Q: The target is the DUF2977 domain-containing protein from Pediococcus.

Target sequence: MSTIKFELNDKNEIISYVKQGGIVGVDLVNFDDNKLPDGFYENYKPSFYLLENNEIVENPNYVALNPPKTGPSQQDKINAQIMLTQAKQKVEQDKFNAQILLKLTGGTK

Starting minibinder: GPSRREILRNLVRAFRDFVAGQAKYEASSFHAQRLVRALEAAEEAGLSEDEIIEILAEHYPPD

The predicted pose of the binder on its target:
């Protein structure tokens, strides 16, 4: 006889679980451990599963905005920012170079 | 006009193409302009800079 306890958000997404005990001040929903889908613990991520009609189902609206542990690092964010800055700088440099070329060809008339 | 999904798809594609060019030291005016235009479209559609960075970071390094 064992239960697992879930913390749900207002969309019925499972955002945390506790196998034993509880958390003071946190409302948890009891669930029969035997009804867990195969691979629940391996696949679990916050918001990946819904608890609907006393069943666990995959969240069809799951978006990896907060990627799993293997998602983008702070370094990946920094690198993306650097790439965007480089693209903007390239565009501005090309505009400046085009303006200089235009002045050189137009000024020699 | 283009949907939010189309805007994001174009942004990710332009980002991947620009990054691939940078890795080969072939920074192209075409790819840079395409990426900047895609960024402008995303911002006009209401995406914040933080949201854009989060999305693009998921695709760095590109596959």
């Amino acid at each position: 006889m064992s239960t697992i306890k879930f913390e749900l958000n207002d969309k019925n997404e499972i955002i945390s679980y506790v196998k034993q005990g509880g958390i003071v001040g946190v409302d948890l929903v009891n669930f029969d451990d035997n009804k867990l889908p195969d691979g629940f613990y391996e696949n679990y991520k916050p918001s990946f599963y819904l608890l609907e009609n006393n069943e666990i189902v995959e969240n069809p609206n799951y978006v990896a905005l907060n990627p799993p542990k293997t998602g983008p690092s702070q370094q990946d964010k920094i690198n993306a920012q650097i790439m965007l800055t480089q693209a903007k700088q390239k565009v501005e440099q090309d505009k400046f170079n085009a303006q200089i070329l235009l002045k050189l060809t137009g000024g020699t008339k | 006009g283009p949907s939010r999904r189309e805007i994001l798809r174009n942004l990710v594609r332009a980002f991947r193409d620009f990054v691939a060019g940078q890795a080969k030291y072939e920074a192209s005016s075409f790819h840079a302009q395409r990426l900047v235009r895609a960024l402008e479209a995303a911002e006009e559609a209401g995406l914040s800079e933080d949201e854009i960075i989060e999305i693009l970071a998921e695709h760095y390094p590109p596959d």

A: All structures and outcomes here come from a computational model, so they are plausible predictions that no measurement has confirmed.

Q: Would L35F+Y60W likely weaken the binder's hold on the target?

A: Unlikely; the predicted hold stays about the same. In binder helix 2, F35 meets target L84 and A87, as leucine does. The larger W60, in the binder's tail, keeps target N79 and adds D76 and M83. Other packing on target L84 and A87 slips, perhaps cancelling that gain. The starting sequence remains the working design.

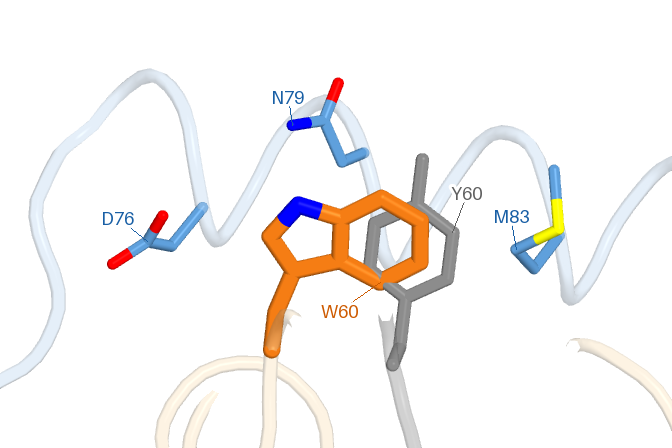
Y60W is shown beside target D76, N79 and M83, with the old side chain gray, the new one orange and target residues blue. Here and below, any dashes link polar atoms that lie close in one sampled model; the discussion ignores those that don't recur across predictions.

Q: Claim: L35M+E54W binds better than the working design. Agree or disagree?

A: Disagree; it is predicted to be about equal. M35 keeps leucine's partners. In helix 3, W54 trades a salt bridge with target K77 for packing on G71, P72 and K77, apparently an even exchange. Neither edit stays.

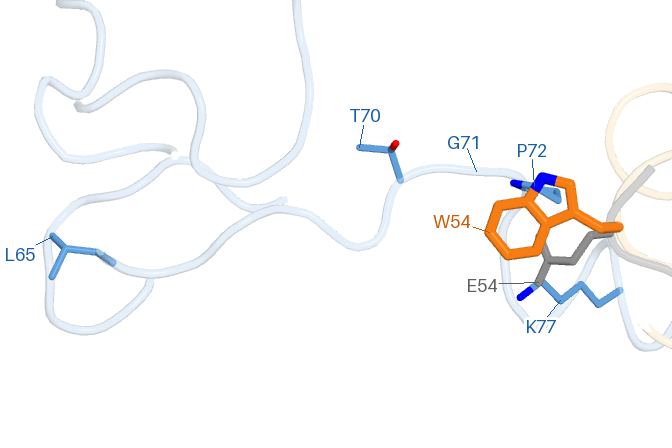
E54W is shown with target L65, T70, G71, P72 and K77.

Q: With A32G+I53Y, would you expect a stronger or weaker binder?

A: Far weaker, with no reliable placement predicted. Binder A32 normally rests against target A87 and K90, and I53 against K77 and Q81. Glycine may loosen helix 2, or tyrosine may crowd the target's helix. Both are discarded.

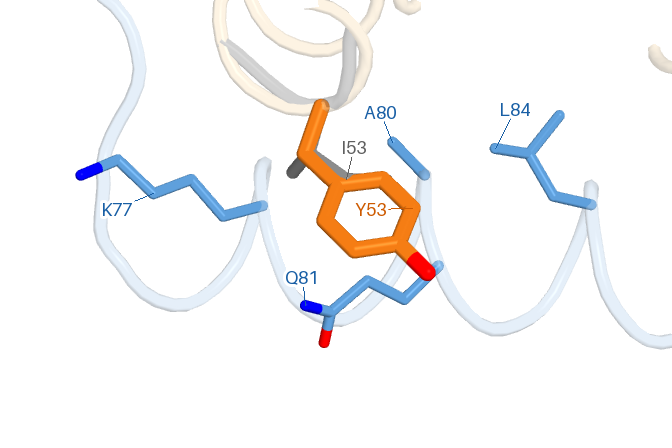
I53Y, overlaid on the earlier design's pose, is shown with target K77, A80, Q81 and L84.

Q: What is your verdict on S28I+L35F+L39A+Y60W?

A: Favourable; predicted binding goes up, and this becomes the working design. In helix 2, I28 lies against target K90, which serine only grazes. F35 adds target M83, while A39 nearly lets go of L84. W60 again spans target D76, N79 and M83. Binder E49 now packs on target L84 and forms a salt bridge with K88. Since L35F+Y60W alone makes little difference, S28I or L39A probably matters, perhaps with the smaller alanine making room for the ring at 35.

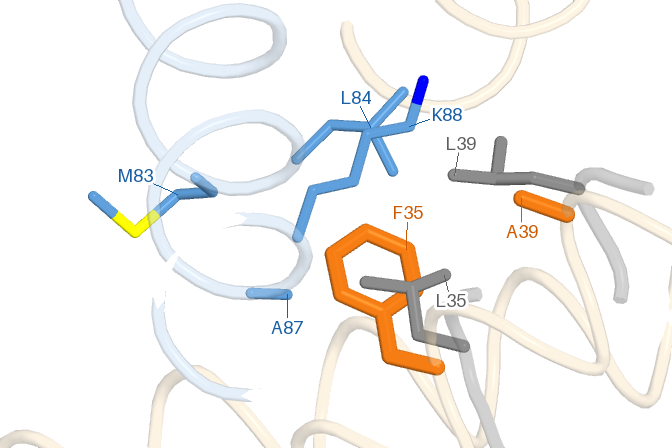
L35F and L39A are shown with target M83, L84, A87 and K88.

Q: Is I28R+Q33N+I53T+A57L likely to compromise the hold?

A: Yes, severely; the model cannot place this candidate with confidence. Binder Q33 only brushes target V91, but I53 covers K77, A80, Q81 and L84, and A57 nestles against P72, D76 and K77. Threonine may underfill its site and leucine overfill the next, while R28 would bring positive charge near target K90. No single cause is isolated, and none of these edits is kept.

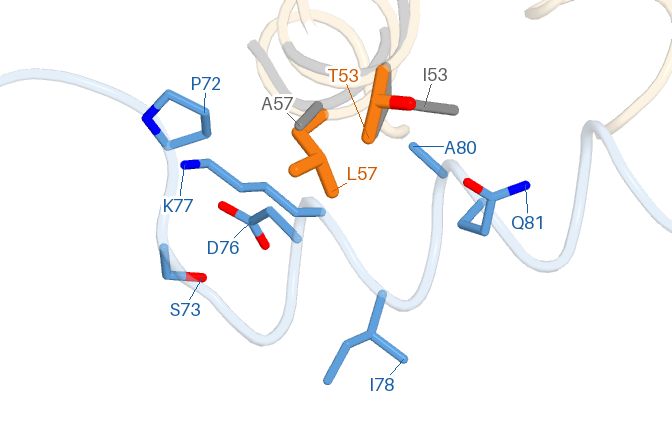
A57L and I53T, overlaid on the earlier design's pose, are shown with target P72, S73, D76, K77, I78, A80 and Q81.

Q: Suppose I claim that R13H+E58R improves binding. Do you agree?

A: No; the prediction is about level. In helix 1, neither residue at 13 touches the target consistently. In helix 3, R58 keeps target P72 and adds a hydrogen bond to the T70 backbone, without evident benefit. The working design stands.

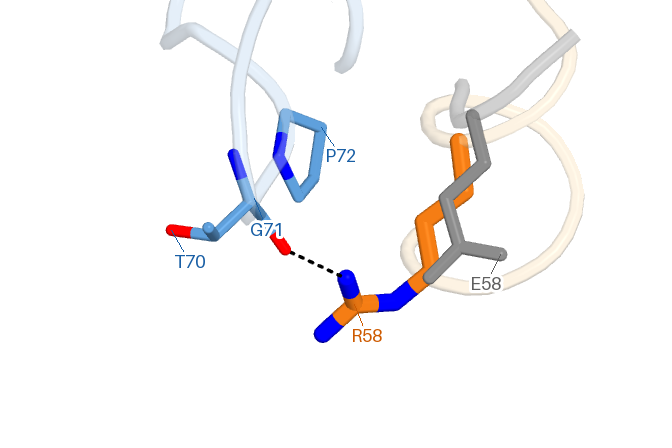
E58R is shown with target T70, G71 and P72.

Q: Would R9D+H59Y make a stronger or weaker binder?

A: Stronger, by prediction, and both edits carry forward. Neither old residue has a lasting contact. Now D9 in helix 1 meets target L65, and Y59 in helix 3 lies on P68, a common pairing of aromatic ring and proline. Binder N10 also reaches target P46, V12 reaches L65, and R13 hydrogen-bonds to Y62. Engaging these target loops plausibly explains the gain.

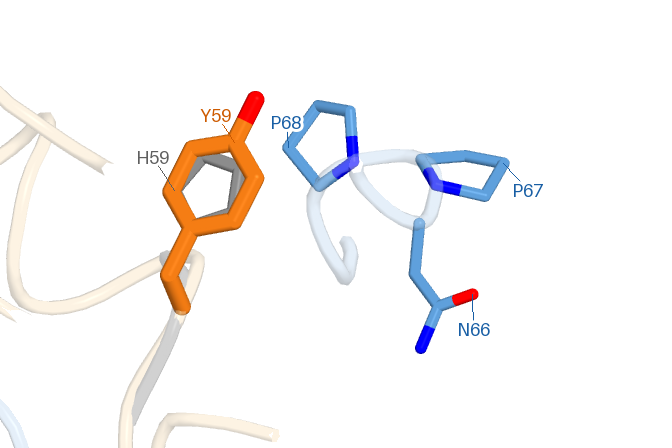
H59Y is shown with target N66, P67 and P68, the old binder overlaid on the new pose.

Q: How do you judge S29K+R37F+E49I+A57R?

A: Very unfavourable; predicted binding falls sharply, and no dependable pose emerges. The edits remove binder S29's hydrogen bond to target D94, R37's salt bridge with E7, and E49's polar links to Q81 and K88. They also put a long arginine in the snug site at 57. Any of these could hurt, and all are dropped.

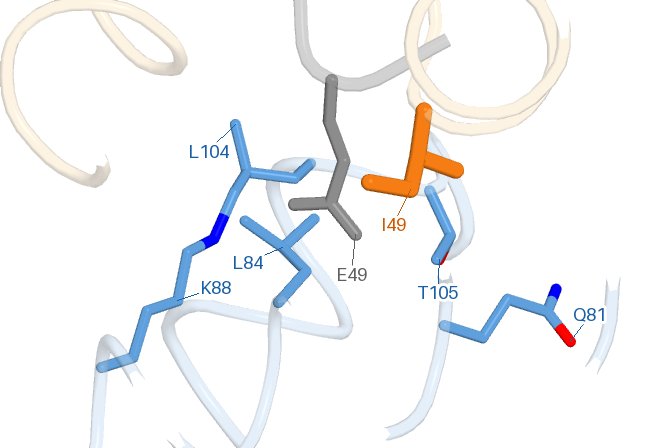
E49I is shown with target Q81, L84, K88, L104 and T105.

Q: Would Y59L likely loosen the hold?

A: Yes, it is predicted to. Leucine loses tyrosine's contact with target P68, and the binder shifts. Its N10, V12 and R13 lose their links to target P46, L65 and Y62. This lone edit suggests that the ring helps steady the wider loop interface. Y59 stays.

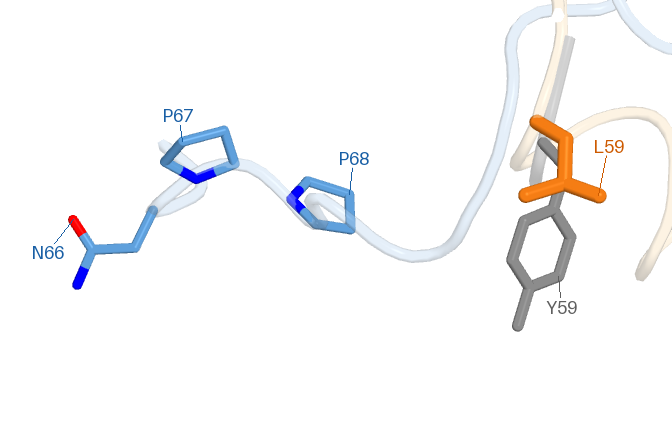
Y59L is shown with target N66, P67 and P68.

Q: Claim: R13Y beats the working design. Agree or disagree?

A: Agree; it is predicted to bind far better, and it becomes the working design. Arginine already touches target P46, Y62 and L65. Tyrosine keeps these and the hydrogen bond to Y62, gives up one to the V63 backbone, and adds K45. Binder R16 now hydrogen-bonds to the backbone of target V63 and A64, and binder E6 to target Y17. A rigid ring probably suits this largely nonpolar patch better than a flexible, charged chain.

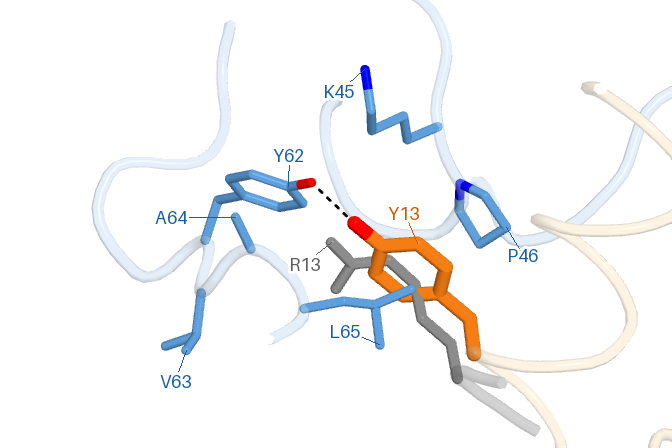
R13Y is shown with target K45, P46, Y62, V63, A64 and L65.

Q: Is the binder stronger or weaker with R16E+F18L?

A: Weaker, in the model. Both sit in helix 1. E16 still touches target L65 but cannot donate arginine's hydrogen bonds to the V63 and A64 backbone. L18 keeps target M83 but falls short of Q86 and A87, and binder Q22 loses its hydrogen bond to Q86. Either edit could be responsible, and neither is kept.

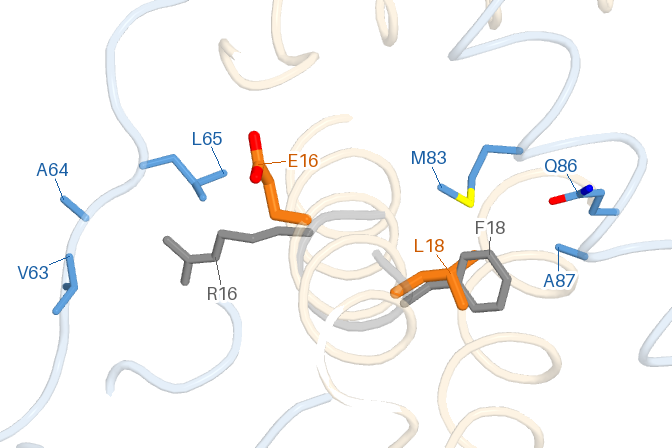
F18L and R16E are shown with target V63, A64, L65, M83, Q86 and A87.

Q: What verdict does E54L get?

A: Neutral; predicted binding is flat. Leucine gives up the salt bridge with target K77 and leans on P72 instead. As with the earlier tryptophan, packing seems able to replace this charge pair. The working design keeps E54.

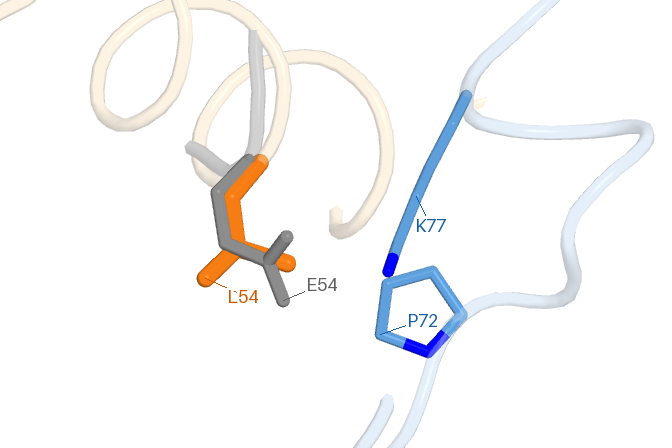
E54L is shown with target P72 and K77.

Q: Would F18T+R34M be likely to undermine the hold?

A: Yes, the predicted loss is large. In helix 2, M34 touches target I15 as arginine does. T18, however, hardly reaches target M83 and leaves Q86 and A87 behind, while binder R16 and D63 each lose a hydrogen bond. Losing the ring is the likelier cause, though neither candidate changes F18 alone. Both edits are set aside.

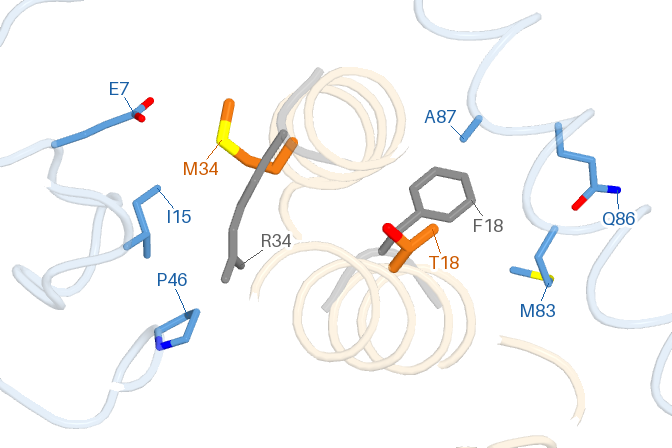
F18T and R34M are shown with target E7, I15, P46, M83, Q86 and A87.

Q: Claim: Y13E+Q22K+F30A+E58Q is the better binder. Do you agree?

A: I disagree; it is predicted to bind far worse. Binder K22 still hydrogen-bonds to target Q86, and Q58 keeps glutamate's contacts. E13 retains the bond to target Y62 but loses packing on it and K45. In helix 2, A30 no longer reaches target N9 and I15. The missing aromatic surfaces probably account for the drop, and the working design is unchanged.

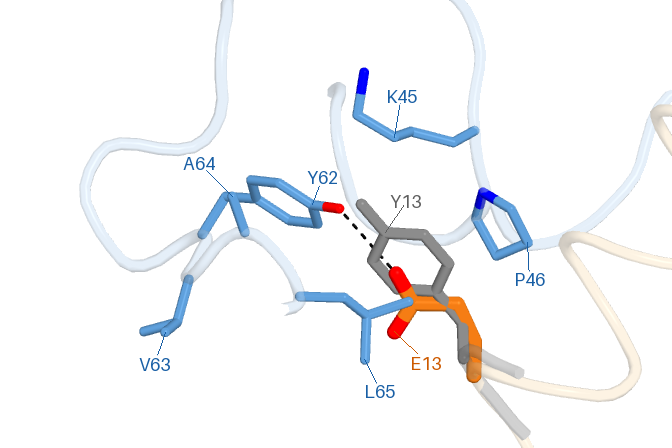
Y13E is shown with target K45, P46, Y62, V63, A64 and L65.

Q: If R5H+Q33M+R34L+E49Q were made, would the binder be stronger or weaker?

A: Far weaker, as modelled. Binder positions 5 and 33 have only glancing contacts to lose. L34 leaves target I15, and Q49 merely skims Q81, L84 and K88, lacking the charge for a salt bridge. The pose moves, costing binder Y13 its contact with target P46 and its bond to Y62, and E6 its bond to Y17. E49Q is a plausible culprit, but is not isolated. Nothing carries forward.

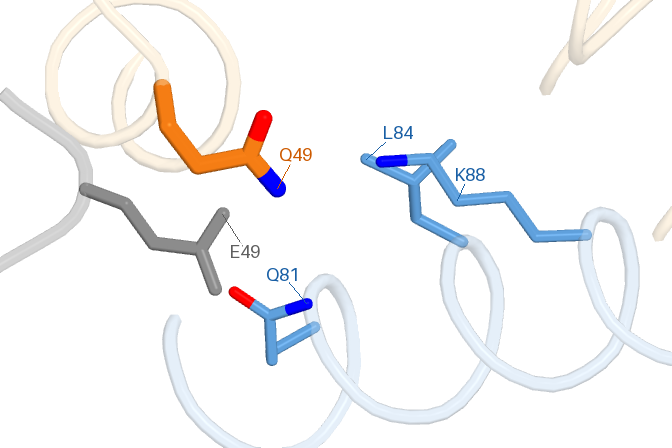
E49Q is shown with target Q81, L84 and K88.

Q: What is your verdict on A32S+V36Q?

A: Neutral; predicted binding hardly moves. In helix 2, the still small S32 keeps target A87 and K90. Q36 loses target A87 but keeps K88 and V91. This stretch seems to tolerate some polarity, though the edits are not adopted.

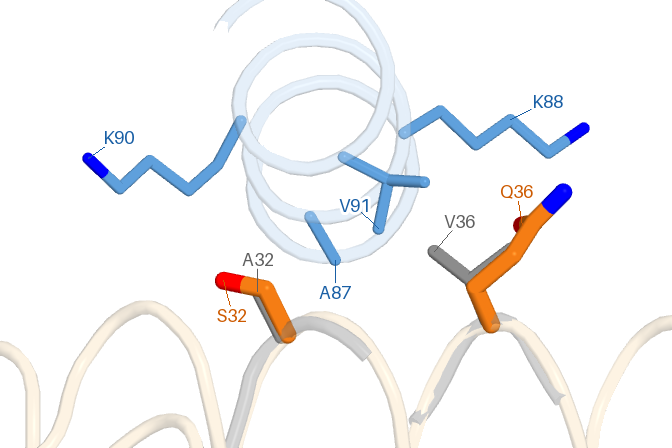
V36Q and A32S are shown with target A87, K88, K90 and V91.

Q: Which design comes out best overall?

A: The one carrying R9D+R13Y+S28I+L35F+L39A+H59Y+Y60W, which is predicted to bind far better than the start, with a confidently modelled interface.

Final sequence: GPSRREILDNLVYAFRDFVAGQAKYEAISFHAQRFVRAAEAAEEAGLSEDEIIEILAEYWPPD

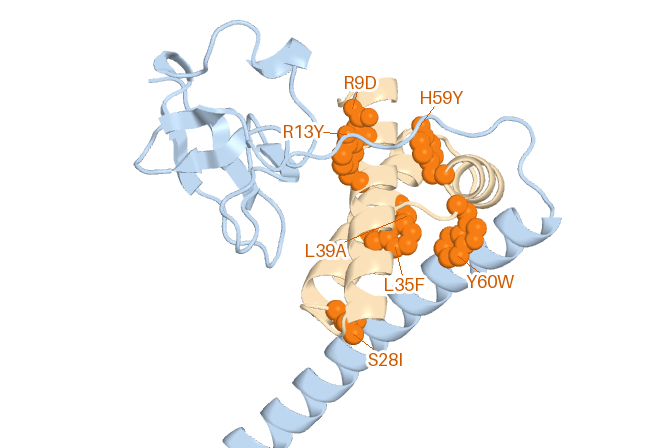
The whole final complex shows the target in pale blue, the binder in pale orange and the side chains that differ from the start as orange spheres.

Q: What does this target want from a binder?

A: The predictions favour covering the target's helix from D76 to D94 while also engaging its loops. The clearest evidence is for tyrosine at binder 13, against target K45, P46, Y62 and L65, and at binder 59, against P68.

Along the target helix, they favour nonpolar packing from binder F15, F18, I28, F35, I53 and W60, with small residues at 32, 39 and 57. Binder F30 covers target N9 and I15. The favoured polar partners are binder R16 for the target's V63 and A64 backbone, E49 for Q81 and K88, S29 for D94, and R37 for E7. These preferences are less certain, resting on grouped edits or contacts alone.

Binder positions 36, 54 and 58 appear tolerant. The predictions argue against giving up the rings at 13, 18, 30 or 59, removing the charge at 49, putting glycine at 32, reshaping I53, or adding bulk at 57.